# Side-chain swaps in a minibinder against pea plastocyanin

The target is chloroplastic plastocyanin from Pisum sativum.

Target sequence: VEVLLGASDGGLAFVPSSLEVSAGETIVFKNNAGFPHNVVFDEDEIPAGVDASKISMPEEDLLNAPGETYSVKLDAKGTYKFYCSPHQGAGMVGQVTVN

Starting binder sequence: LILRLMIQIANTKSPRRKLKLVRALMMELYKELGEAEEEYRASGSGRARITIIIVRRLNAMADMLYVEVAAQVRAVREAEERAGIHHHHRQQQQ

Modelled complex:
Amino acid sequence: VEVLLGASDGGLAFVPSSLEVSAGETIVFKNNAGFPHNVVFDEDEIPAGVDASKISMPEEDLLNAPGETYSVKLDAKGTYKFYCSPHQGAGMVGQVTVN
Amino acid sequence: LILRLMIQIANTKSPRRKLKLVRALMMELYKELGEAEEEYRASGSGRARITIIIVRRLNAMADMLYVEVAAQVRAVREAEERAGIHHHHRQQQQ
Repeated sequence: VEVLLGASDGGLAFVPSSLEVSAGETIVFKNNAGFPHNVVFDEDEIPAGVDASKISMPEEDLLNAPGETYSVKLDAKGTYKFYCSPHQGAGMVGQVTVN
Repeated sequence: LILRLMIQIANTKSPRRKLKLVRALMMELYKELGEAEEEYRASGSGRARITIIIVRRLNAMADMLYVEVAAQVRAVREAEERAGIHHHHRQQQQ
């Protein structure tokens, strides 16, 4: 499953911004446009017992070139909210539901 | 609040603290931009249009600053790793 970082028109968004995956399915975040971007999971908005630091990029880590990727597997069922650190205020946020 | 954050950023030596301040500045700039865009949509205000132009430029500058300060944080982290200092970088402290 692929999620683009930045819309093709340069909009600061995840595309898609909402998705569903199966437990253990790999999610590939691919740098597309409007970079730099990263992927940080909101520790207060993920399933109980999940360690946000193990599934997030550090806030100082950035994808700066088109086509760079960050991949994650989510095993615990539930809804995970994530954002791009520098662009959270612009509304660059998303969620994934693991069934 | 924006001016105060800019002053704090200029006076902060720690890259990690500076990055948090730059992020806070960007949050405030995007909030200001959203408010100006709403006002322009509702009324076509010339003042709102000017605000949008200025704030978009400030946001672009802040994006560049985030990249620069993030690189400084990475450099510190890499130096600590090379020296064998075992900071739990993403441990409870982040």

Every structure and every effect on binding described here is a computed prediction, not a measurement.

## Binder helices facing the target's P86 to A90 segment

The first variant swaps M to F at position 26, in binder helix 2, and predicted binding is essentially unchanged. Either side chain rests against target P86, so the ring finds no new partner. Elsewhere, binder K20 loses its salt bridge to target E59, and binder M27 parts from target Q88. The starting design remains the current lead.

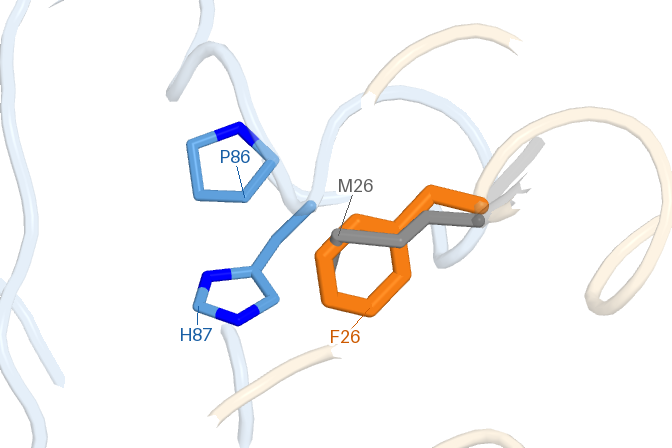
M to F at position 26 beside target P86 and H87, with the old side chain in gray, the new one in orange and target residues in blue. Throughout, dashed lines are the polar contacts of just the one model drawn; the text counts only contacts that most of the models share.

Combining Y to V at position 30 with Y to T at position 66, in helix 3, is predicted to weaken binding greatly. In the current lead, Y30 covers target G89 and A90, while Y66 lies against target L62 and P86 and hydrogen-bonds to the backbone of target E59. The variant cannot be placed reliably on the target, so its contacts are unknown. Shrinking both residues may remove too much interface surface, and neither swap is kept.

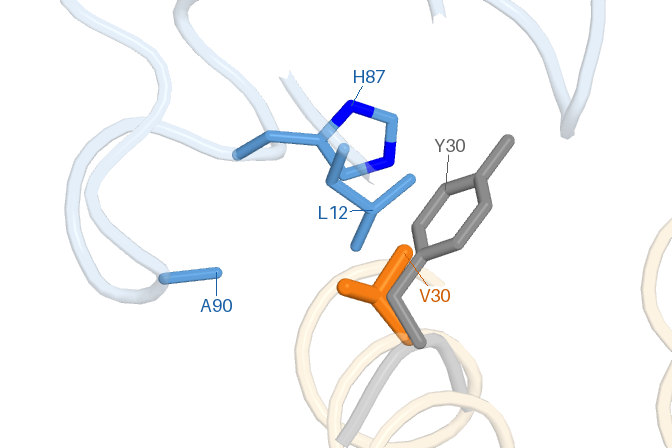
Y to V at position 30 with target L12, H87 and A90, the old binder superimposed on the new pose.

With Y to A at position 30, predicted binding stays about level. Alanine still touches target G89 but no longer reaches A90, and binder R23 gains a hydrogen bond to target Y83. Either the tyrosine contributes little or the new bond offsets its loss. The swap is not carried forward.

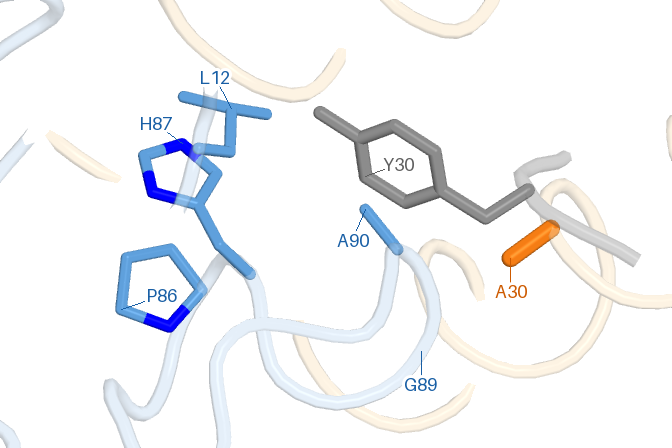
Y to A at position 30, shown with target L12, P86, H87, G89 and A90.

## The target's acidic loop and the surface around H87

Swapping R to E at position 74, in helix 3, probably reduces predicted binding. The arginine lies against target E60 and hydrogen-bonds to its backbone. Glutamate gives up that bond and brings a negative charge close to the same acidic residue, making repulsion a plausible cause. The current lead retains R74.

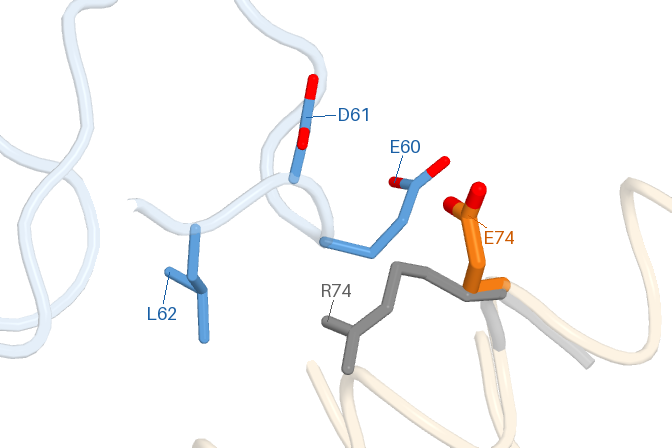
R to E at position 74, shown with target E60, D61 and L62.

Y to F at position 30 is predicted to strengthen binding. The ring keeps its contacts with target G89 and A90 and now also meets target L12 and H87. Without the hydroxyl, which is costly to bury unless it finds a partner, the ring presumably settles more closely onto this largely nonpolar patch. This variant becomes the current lead.

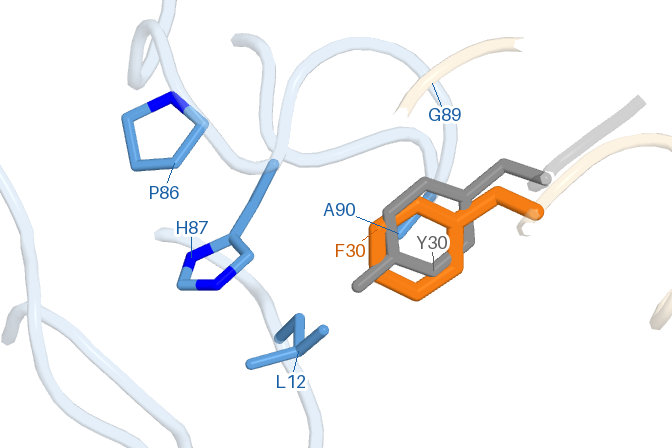
Y to F at position 30, shown with target L12, P86, H87, G89 and A90.

For Y to W at position 66, predicted binding is reduced. Tryptophan retains target L62 and P86 and adds S85, but lacks the tyrosine's hydrogen bond to the backbone of target E59. Binder L19 and K20 also lose hold of E59, while binder R23 trades its bond to the target S85 backbone for a salt bridge to E59 and contact with target Y83. The bulkier ring may unsettle this shared polar network. Y66 stays.

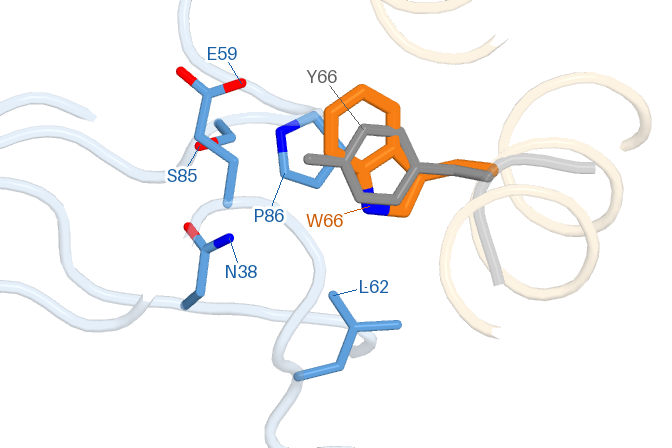
Y to W at position 66, shown with target N38, E59, L62, S85 and P86.

The next variant pairs F to S at position 30 with R to N at position 77, and predicted binding falls sharply. Serine touches target G89 and A90 but loses L12 and H87. On helix 3, asparagine offers a hydrogen bond to target E60 in place of the arginine's salt bridges to target E60 and D61. Lost nonpolar contact and lost charge pairing could both matter, though their shares cannot be separated. The current lead stands.

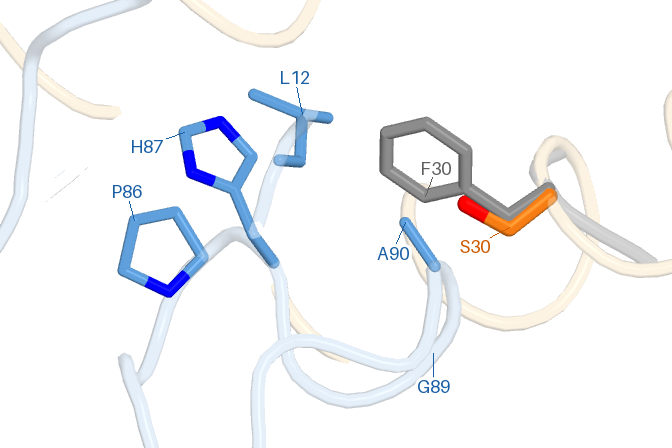
F to S at position 30, shown with target L12, P86, H87, G89 and A90.

A to P at position 75 is predicted to weaken binding. Neither residue has a lasting contact with the target, but the neighbouring binder R74 loses its packing and backbone hydrogen bond with target E60. Proline lacks the amide hydrogen that a helix relies on, so it likely distorts this part of helix 3. The swap is dropped.

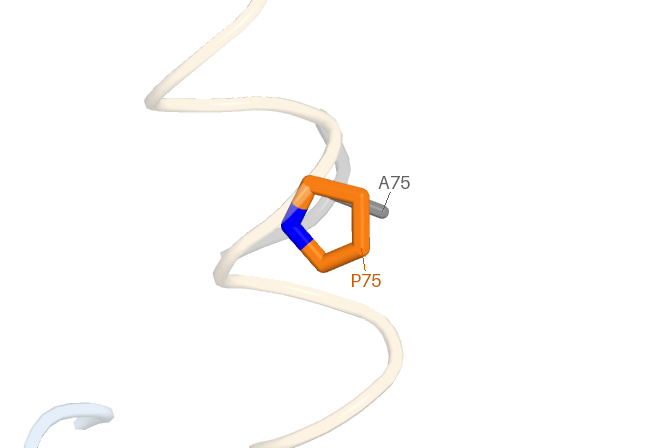
A to P at position 75, with no target residue near enough to be drawn.

## The middle of the binder helices

When D to L at position 63 accompanies Y to L at position 66, predicted binding is about the same. Binder position 63 keeps touching target P36 but loses its hydrogen bond to target H87. Binder L66 retains target P86, without the tyrosine's links to target L62 and E59. Binder L19 and K20 release E59, and binder R23 takes it up while losing its bond to the target S85 backbone.

Similar losses come with W66, so they do not by themselves explain that variant's result. Leucine may be easier to accommodate, or binder L63 may compensate. Neither swap is adopted.

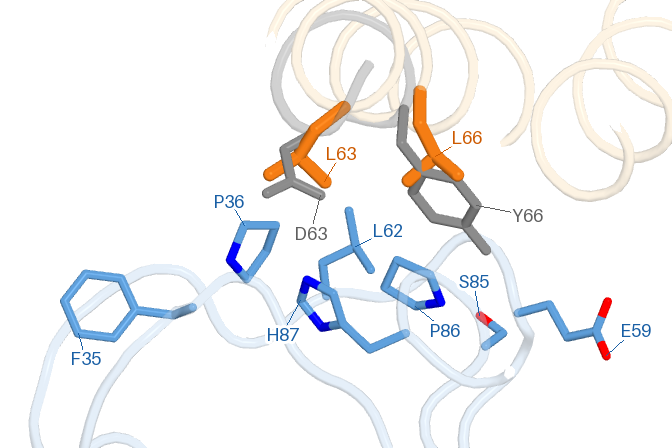
Y to L at position 66 and D to L at position 63, shown with target F35, P36, E59, L62, S85, P86 and H87.

M to F at position 26, now in the binder carrying F30, again leaves predicted binding much as it was. This time the ring reaches target H87 as well as P86, and binder R23 gains a salt bridge to target E59. The added contacts bring no evident advantage, and M26 stays.

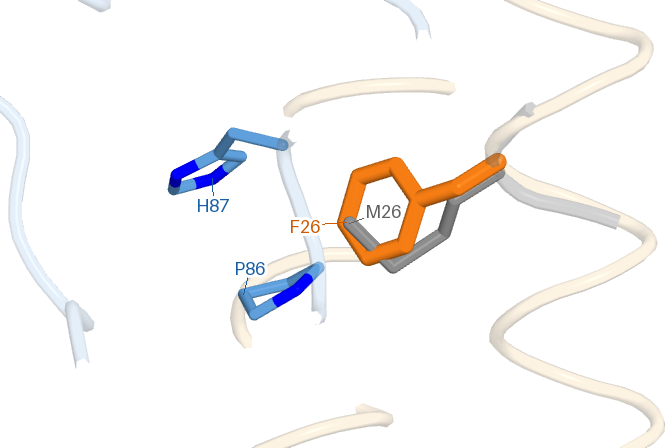
M to F at position 26, shown with target P86 and H87.

With N to V at position 59 of the binder, predicted binding is improved. Neither side chain consistently touches the target, so contacts do not explain the gain. Asparagine is a poor helix former, and a nonpolar replacement might steady helix 3, but this is conjecture. The variant, carrying F30 and V59, becomes the current lead.

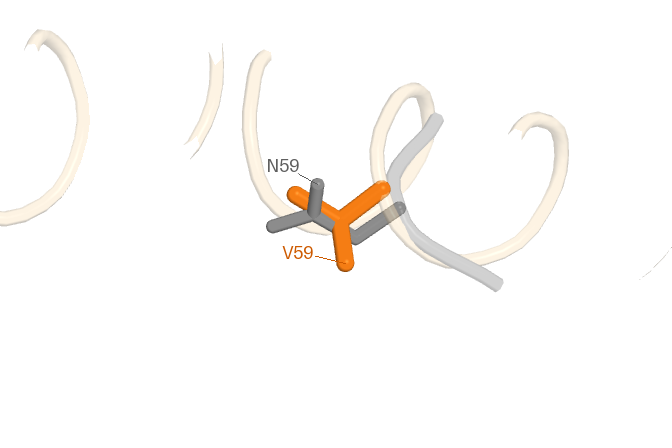
N to V at position 59 of the binder, with no target residue near enough to be drawn.

Swapping M to Y at position 27, in helix 2, makes no appreciable difference to predicted binding. Both residues lie against target Q88 and G89. Binder R23 gains packing and a hydrogen bond with target Y83, and binder V67 reaches target F35, while binder Y66 loses target L62. These shifts may balance out, and the current lead keeps M27.

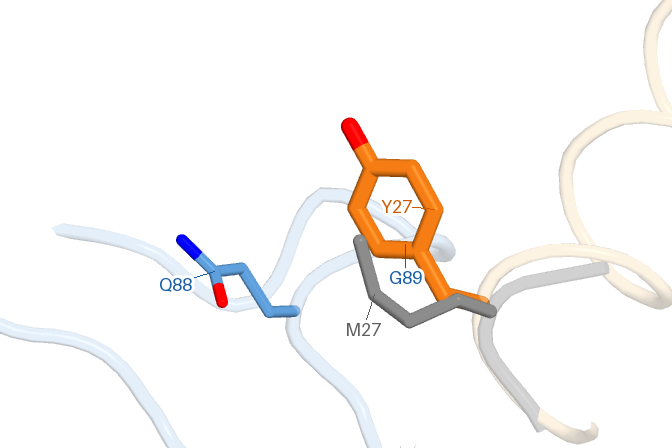
M to Y at position 27, shown with target Q88 and G89.

## The target surfaces at F35 and G89

Together, F to H at position 30 and V to W at position 67 are predicted to strengthen binding. Histidine holds target G89 and A90 but gives up L12 and H87. On helix 3, tryptophan spans target F35 and P36, where valine meets only P36. This broader nonpolar contact is the more apparent source of the gain, although neither swap is tested alone. Both enter the current lead.

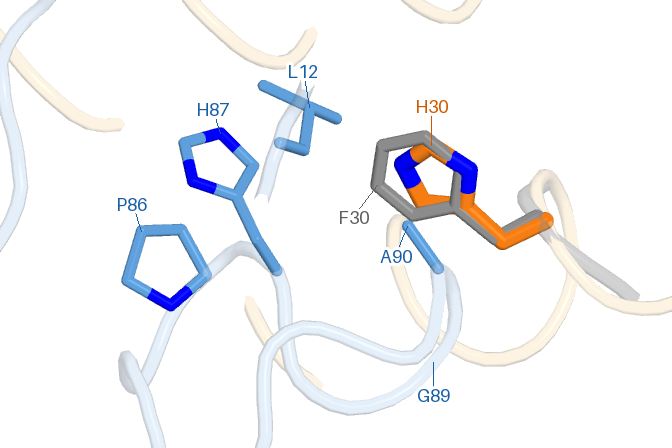
F to H at position 30, shown with target L12, P86, H87, G89 and A90.

A variant with M to N at position 27 and W to V at position 67 has reduced predicted binding. Asparagine replaces the methionine's packing against target Q88 and G89 with a hydrogen bond to the G89 backbone. Valine keeps target P36 but loses target F35, which binder D63 also ceases to touch. New links from binder R23 to target E59 and Y83 evidently do not make up the difference. The result fits a useful role for binder W67, though the swap at position 27 may share the cost. Neither is kept.

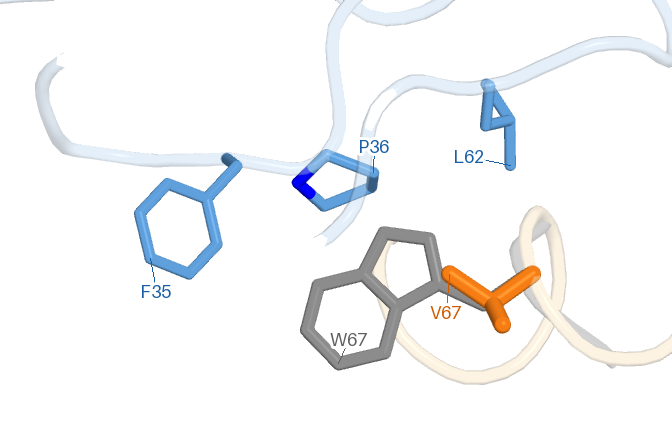
W to V at position 67, shown with target F35, P36 and L62.

## The interface as a whole

The best design overall differs from the start by Y to H at position 30, N to V at position 59 and V to W at position 67. Its predicted binding is greatly improved over the start, and its interface is modelled with confidence.

Final binder sequence: LILRLMIQIANTKSPRRKLKLVRALMMELHKELGEAEEEYRASGSGRARITIIIVRRLVAMADMLYWEVAAQVRAVREAEERAGIHHHHRQQQQ

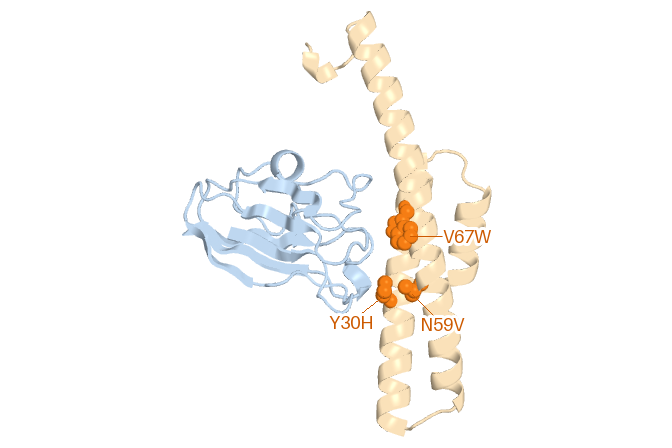
The final complex, with the target in pale blue, the binder in pale orange and the side chains that differ from the start as orange spheres.

The predictions favor a binder that meets the target's acidic E59, E60 and D61 with positive side chains, here K20, R74 and R77, supported by packing from binder L19, A70 and V73. Binder R23 adds hydrogen bonds to target S85 and Q88, and binder D63 bonds to target H87.

On the less polar surface, they favor a large aromatic residue at binder position 67 over target F35 and P36, though that evidence comes from paired swaps. Tyrosine at position 66 suits the boundary between target P86 and the acidic loop, with leucine tolerated alongside binder L63. At position 30, phenylalanine is preferred to tyrosine, and histidine serves in company with W67. Methionine suffices at positions 26 and 27, and valine is preferred to asparagine at position 59, outside the contact surface.

The predictions disfavor tryptophan at position 66, proline at position 75 within helix 3, and probably a negative charge at position 74. The largest predicted losses come from shrinking position 30 together with position 66 or 77.